# Nanobody edits against a bacterial integron gene cassette protein

Target, an integron gene cassette protein: MAEGSDREISVDDSISVEPLDADKVQRIQTFLGLAGLQGAPSLSDAGIFYVRPHDGISLGSSRVESALQHLKTQYHQLRFELLSE

Starting nanobody (VHH): QVQLQESGGGLVQAGGSLRLSCAVSGITFVMDYMYWYRQAPGKQRELVAIIDKRLRTDYADSAKGRFTISRDNTKNTVYLQMDNLKPEDTAVYYCNAFDRTPGYWGQGTQVTVSS

Computed backbone of the complex, before any changes:
């Protein structure tokens, strides 16, 4: 079942949010790039990772949806928030 | 080949200011996300500030109110203005850029804040 991947709430308050692990951020960003996405962690809101499409990439594509589902599974302590712009 | 070159580090007394620069060369396009990280001795490299190509910014709690990230897209250069520096800010500061492919890193610039 495909989800819109808008928001996923974690109830695990043991998530470490500061300082962020540079290697984890880079792994996530590299994976996003393969799907035509880009993103950065929120430094203001712990546990949130903002995701945006690169120019010309459709938000509704199956490749985008699959990538976000994989990230939610792999990094279940993070909340991936898809931004349209 | 893409290269990032940091500059502007040095020794400064607590309460002082420094302005770091990071010039990106070897490309003709504007990088989407640009970052400042820092790494103090014996600690993990930590993210300090983020700016995107539309000039939206975000800051680590340790930097809020004291540091300002900015960029000049015509020069493909990102800056970090650091004010009211504290000994805890002593670290090597790294510029990082990421756009679809593995990230690009500068060599780092040392910032030392004496009390």
């Amino acid at each position: 079942m495909a989800e819109g991947s808008d928001r996923e709430i974690s109830v695990d308050d043991s998530i470490s949010v500061e300082p962020l692990d540079a290697d984890k951020v880079q792994r996530i960003q590299t994976f996003l790039g393969l799907a035509g996405l880009q993103g950065a962690p929120s430094l203001s809101d712990a546990g949130i990772f903002y995701v945006r499409p690169h120019d010309g990439i459709s938000l509704g594509s199956s490749r985008v949806e699959s990538a976000l589902q994989h990230l939610k599974t792999q990094y279940h302590q993070l909340r991936f928030e898809l931004l349209s712009e | 080949q893409v290269q990032l070159q940091e500059s502007g580090g040095g020794l400064v007394q607590a309460g002082g200011s420094l302005r770091l620069s990071c010039a990106v060369s070897g490309i003709t396009f504007v990088m989407d996300y640009m970052y400042w990280y820092r790494q103090a001795p014996g600690k993990q490299r930590e993210l300090v500030a983020i700016i995107d190509k539309r000039l939206r910014t975000d800051y680590a709690d340790s930097a809020k109110g004291r540091f300002t990230i900015s960029r000049d897209n015509t020069k493909n250069t990102v800056y970090l203005q650091m004010d009211n520096l504290k000994p805890e800010d002593t670290a090597v500061y790294y510029c990082n850029a990421f756009d679809r492919t593995p990230g690009y890193w500068g060599q780092g610039t040392q910032v030392t804040v004496s009390s």

The site on the target includes a helical face (A22, Q26, Q29, T30), strand residues (Q38 to P41, Y50, R52) and loop residues (L43, S44, H54, D55, E85). Numbering is sequential along each chain rather than by an antibody scheme, and all edits are to the binder. The structures and binding effects are model predictions, so experiments might show something different.

## Y35E + Y59F

This candidate is predicted to bind about as well as the start, which remains the running best. In CDR1, glutamate takes over Y35's hydrogen bond to target Q29, whose amide can partner either side chain. In CDR2, Y59 only grazes target L43 and S44, so its hydroxyl probably has little to contribute.

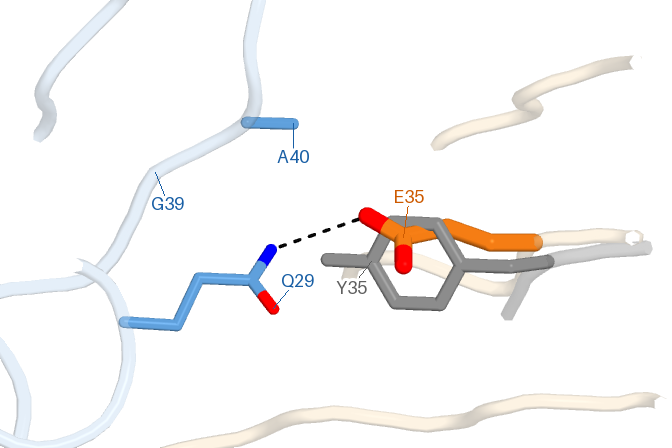
Y35E near target Q29, G39 and A40, with the old side chain gray, the new one orange and target residues blue. In every panel, a dashed line is a polar contact in that particular model; only those that persist from model to model count as bonds in the text.

## D58N + Y59R

The modelled interface deteriorates sharply. In the running best, CDR2's D58 lies against target L43 and hydrogen-bonds to S44 and the backbone of both residues. The candidate has no reliable pose. Asparagine may be a poorer acceptor for that loop than a carboxylate, but the neighbouring arginine could also be responsible.

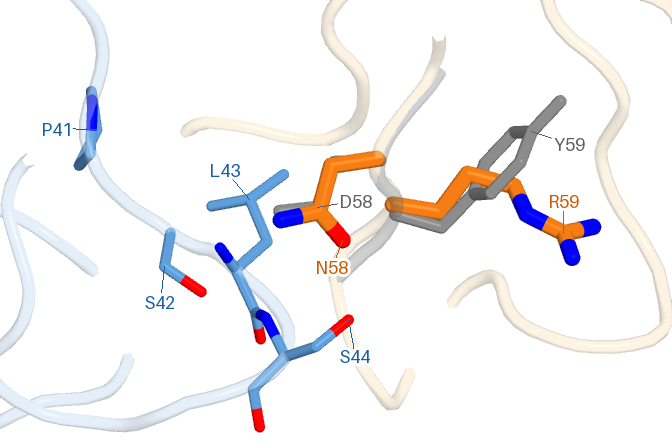
D58N + Y59R laid onto the earlier pose, beside target P41 to S44.

## D32N + F98G

Predicted affinity is essentially unchanged, and neither edit is kept. In CDR1, asparagine preserves D32's hydrogen bond and packing with target Q38. In CDR3, glycine gives up F98's packing on target Q29 and T30, while binder Y35 now packs on Q29, perhaps compensating.

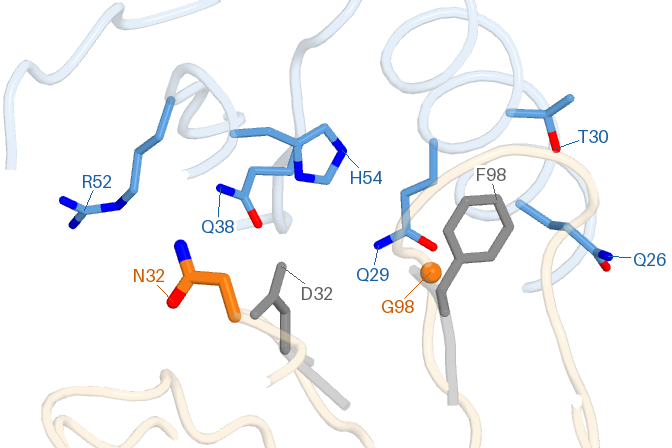
D32N + F98G with target Q26, Q29, T30, Q38, R52 and H54.

## D58I + G103H

This candidate is expected to be a much weaker binder. Isoleucine cannot make D58's hydrogen bonds to the target's L43–S44 loop, and no dependable pose emerges. That loss is a plausible cause, although histidine also adds bulk at CDR3's G103, which had no stable target contact.

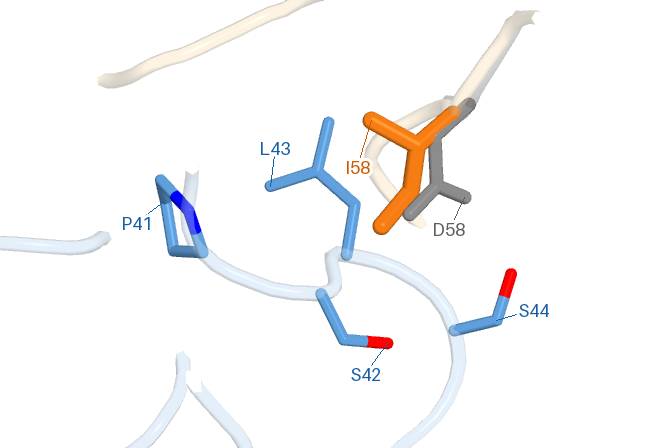
D58I laid onto the earlier pose, next to target P41 to S44.

## I50V + R54V

The pair comes out far behind in the prediction. Both positions are in CDR2: I50 packs on target A40, P41 and L43, and R54 forms a salt bridge with target E85. Valine shortens the first side chain and removes the second's charge. The candidate cannot be placed with confidence, and either edit could be the reason.

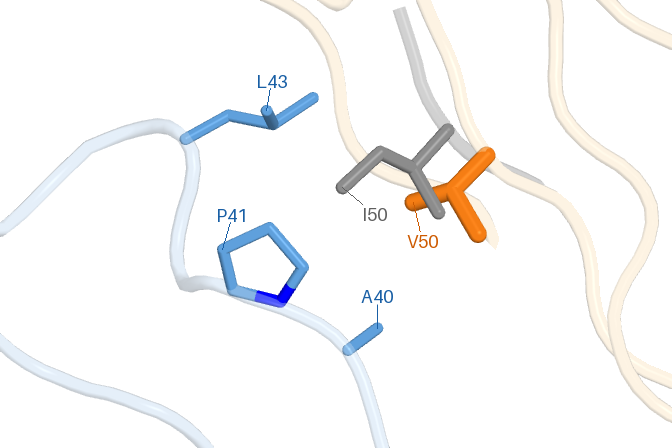
I50V with target A40, P41 and L43.

## K53L + G103R

These edits are expected to reduce affinity. CDR2's K53 sits at the edge of contact with target D55, so leucine may remove a useful electrostatic attraction, while arginine adds bulk and charge to CDR3. With the new pose uncertain, the contacts cannot settle the cause.

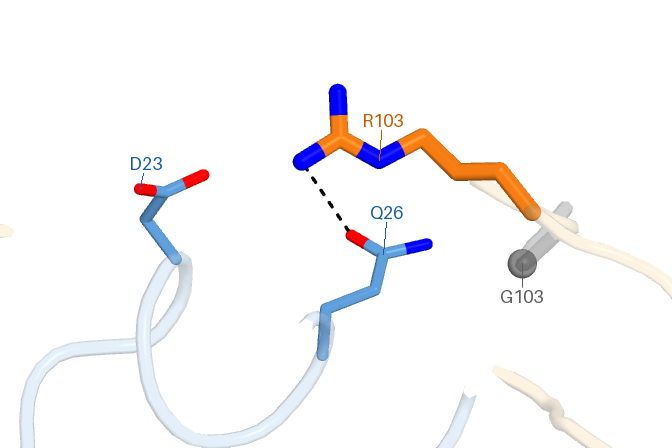
G103R near target D23 and Q26.

## I50W

The modelled interface improves, and this candidate becomes the running best. Tryptophan keeps isoleucine's packing on target A40 and L43 and hydrogen-bonds to the backbone of P41. The indole probably suits this spot because it combines a broad nonpolar face with an NH donor. Elsewhere, binder Y35 gains packing on target Q29, and binder N96 a hydrogen bond to Q26.

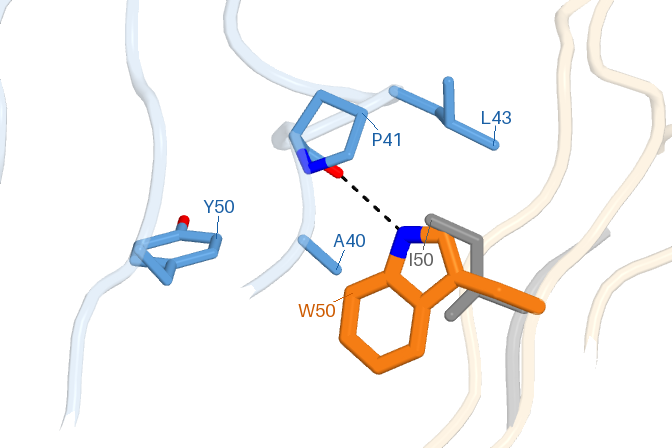
I50W with target A40, P41, L43 and Y50.

## D32Y

This candidate is inferior by the score to the I50W design. There, D32 hydrogen-bonds to target Q38 and forms a salt bridge with R52, whereas tyrosine holds no lasting contact. The binder also loses Y33's hydrogen bond to R52 and R54's salt bridge to E85. New contacts with target D21, A22 and H54 suggest a shifted fit that does not repay those losses.

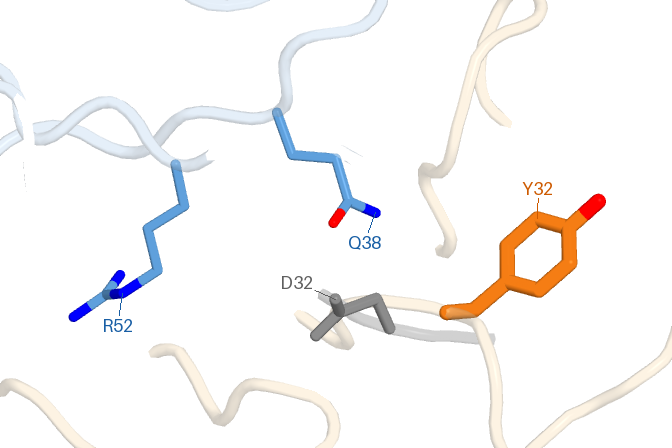
D32Y near target Q38 and R52.

## N96I

Predicted affinity falls steeply. CDR3's N96 hydrogen-bonds to Q26 on the target helix, and isoleucine makes no steady contact in its place. The two side chains are similar in size, so the missing amide is the likely explanation.

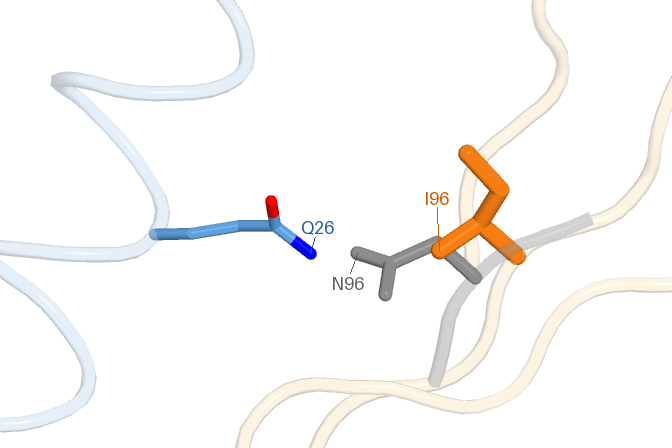
N96I beside target Q26.

## W50L

Leucine puts the design well behind the running best in the prediction, by a large margin. It still packs on target L43 but loses tryptophan's contact with A40 and the hydrogen bond to P41. The binder's D32 salt bridge and Y33 packing with target R52 go too. The original isoleucine did reach A40 and P41, so shape appears to matter here as well as hydrophobicity.

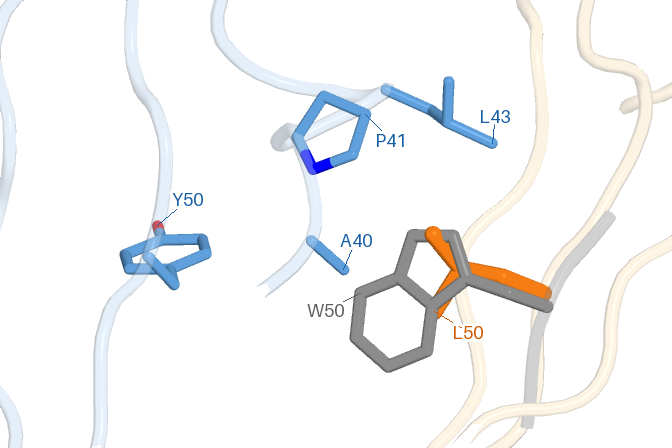
W50L with target A40, P41, L43 and Y50.

## D58F

This single edit is expected to give a far weaker binder. Phenylalanine cannot reproduce D58's hydrogen bonds to target S44 and the L43 backbone, and no convincing pose is found. Although L43 is nonpolar, this part of the loop seems to need a compact hydrogen-bond acceptor.

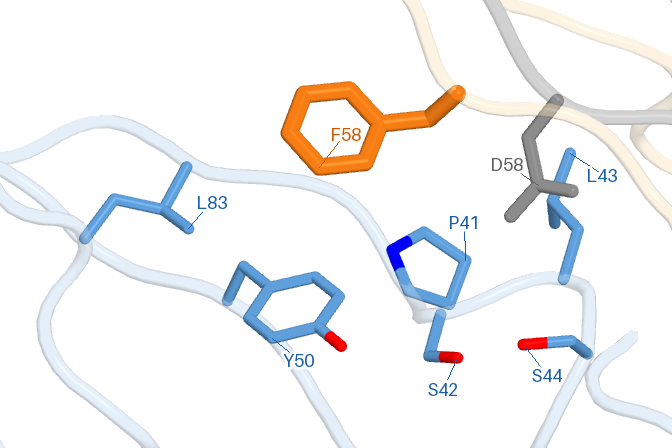
D58F among target P41 to S44, Y50 and L83.

## Y59L + D99Y

The pair is expected to enhance affinity, and both edits join I50W in the running best. Leucine at 59 only brushes target L43, as tyrosine did. In CDR3, D99 lightly touches target Q38 and H54, while Y99 has no consistent contact. The contacts do not explain the gain, and neither edit can be credited alone.

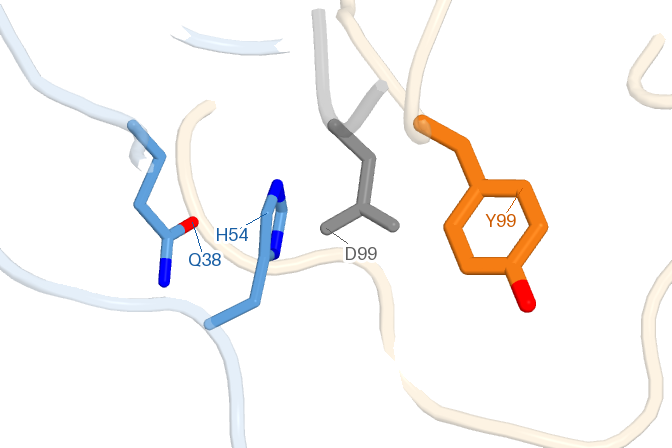
D99Y near target Q38 and H54.

## D32Y + L59F

The candidate comes out behind in the prediction. Tyrosine gives up D32's hydrogen bond and packing with target Q38, and binder Y33 loses its hold on A40 and R52. Phenylalanine at 59 remains peripheral. Gains elsewhere, including a salt bridge from binder K53 to target E85, appear insufficient, and the losses resemble those seen with D32Y alone.

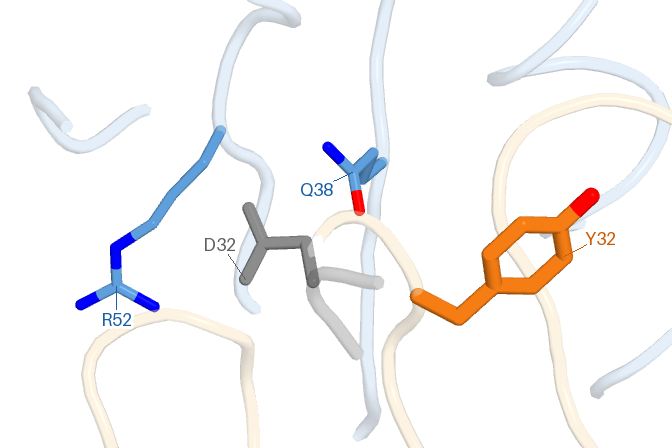
D32Y beside target Q38 and R52.

## F98N + R100E

The modelled interface deteriorates with these CDR3 edits. F98 packs across target Q26, Q29 and T30; asparagine hydrogen-bonds to both glutamines but packs only on Q29. Glutamate reverses R100's charge and loses its faint contact with target G33 and H54. Since glycine at 98 was tolerated in an earlier pair, lost ring packing may not be the whole explanation.

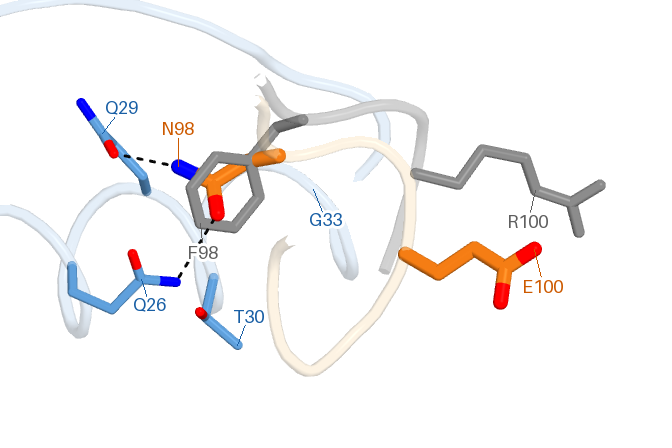
F98N + R100E with target Q26, Q29, T30 and G33.

## D32Y

On the running best that now includes L59 and Y99, this edit is again expected to reduce affinity. The contact with target Q38 disappears, as do binder Y33's contacts with R52 and Y37's hydrogen bond to Q26, although binder W105 gains a bond to Q26. Asparagine kept the Q38 contact earlier, which suggests that a short polar side chain matters more here than charge.

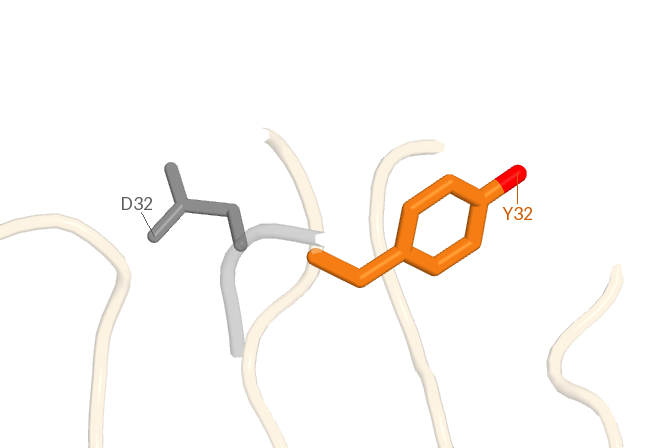
D32Y, with the old binder laid onto the new pose and no target residue close enough to draw.

## R56S

The prediction shows no clear change, so the running best keeps its arginine. CDR2's R56 hydrogen-bonds to the backbone of target E85 but also lies near the like-charged R52. Serine removes both interactions, which may roughly cancel. Binder T101 also picks up packing on target L34.

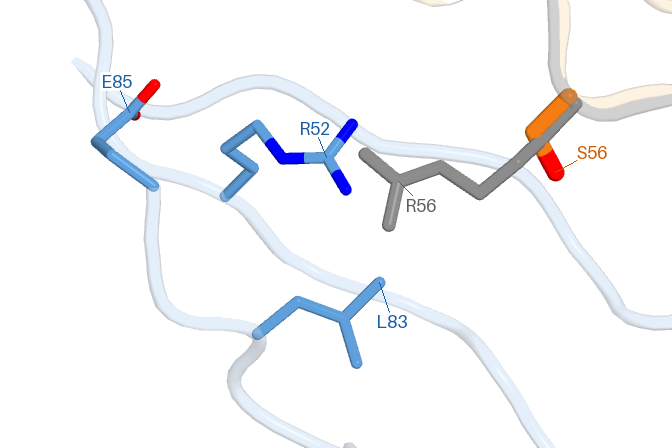
R56S near target R52, L83 and E85.

## N96W + T101D

This candidate is markedly inferior by the score. Tryptophan packs on target Q26 and Q29 but drops N96's hydrogen bond to Q26, and aspartate packs on T30, which T101 only grazed. The binder also loses Y37's bond to Q26 and K53's salt bridge to D55. As with N96I, the polar contact at Q26 seems hard to replace, though T101D may contribute.

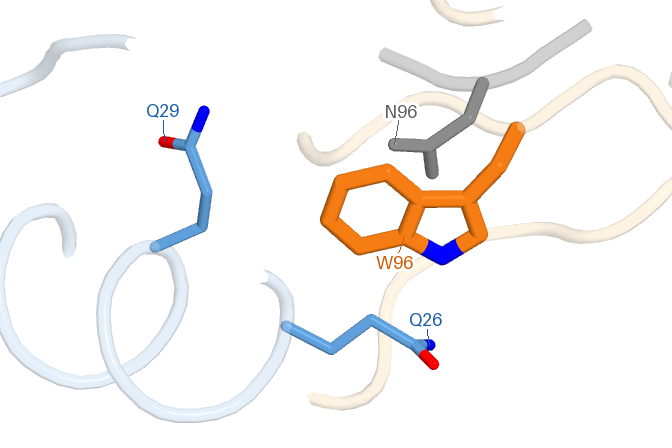
W96, from the N96W edit, with target Q26 and Q29.

## V30L

The candidate is expected to be a stronger binder and becomes the running best. Neither valine nor leucine at this CDR1 position contacts the target steadily, so the effect is probably indirect. Binder Y35 gains packing on target A40 and D58 a hydrogen bond to the S44 backbone, while R56 loses its bond to the E85 backbone.

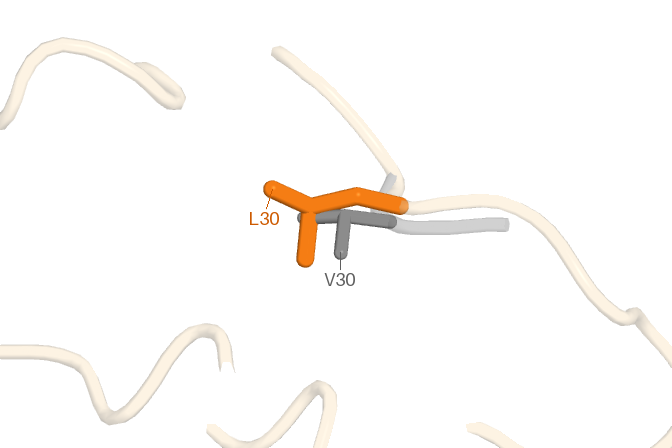
V30L, with no target residue near enough to be drawn.

## The resulting design

The best design overall carries V30L + I50W + Y59L + D99Y. It comes out far ahead of the start in the prediction, with a confidently modelled interface.

Final nanobody: QVQLQESGGGLVQAGGSLRLSCAVSGITFLMDYMYWYRQAPGKQRELVAWIDKRLRTDLADSAKGRFTISRDNTKNTVYLQMDNLKPEDTAVYYCNAFYRTPGYWGQGTQVTVSS

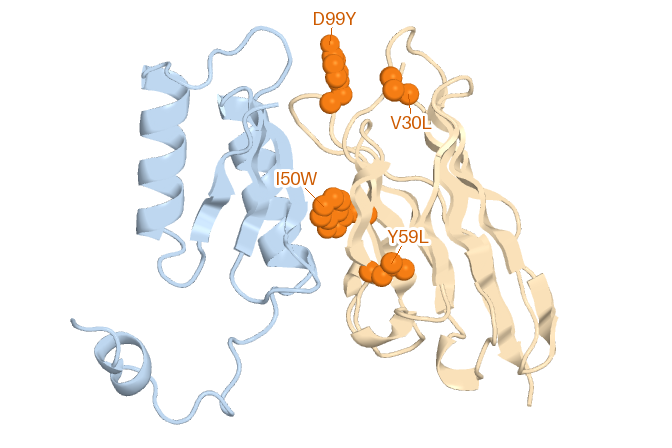
The final complex, with the target pale blue, the binder pale orange and side chains that differ from the start as orange spheres.

## What the predictions favor against this target

At the centre of the site, the predictions favor tryptophan at binder position 50, covering target A40, L43 and Y50 and bonding to the P41 backbone. They also favor compact polar side chains: D58 for the target's L43–S44 loop, N96 for Q26, and aspartate, or possibly asparagine, at 32 for Q38.

Around these, binder Y33 and Y35 lie along the target's Q38–A40 strand, and Y37, F98 and W105 meet the helix. Binder K53 and R54 pair with target D55 and E85, though neither is edited alone. Positions 35, 56, 59 and 98 tolerate some change, and L30 helps in the model without steady target contact.

The changes to avoid, by these predictions, are leucine at 50, tyrosine at 32, and nonpolar or bulky replacements at 58 and 96.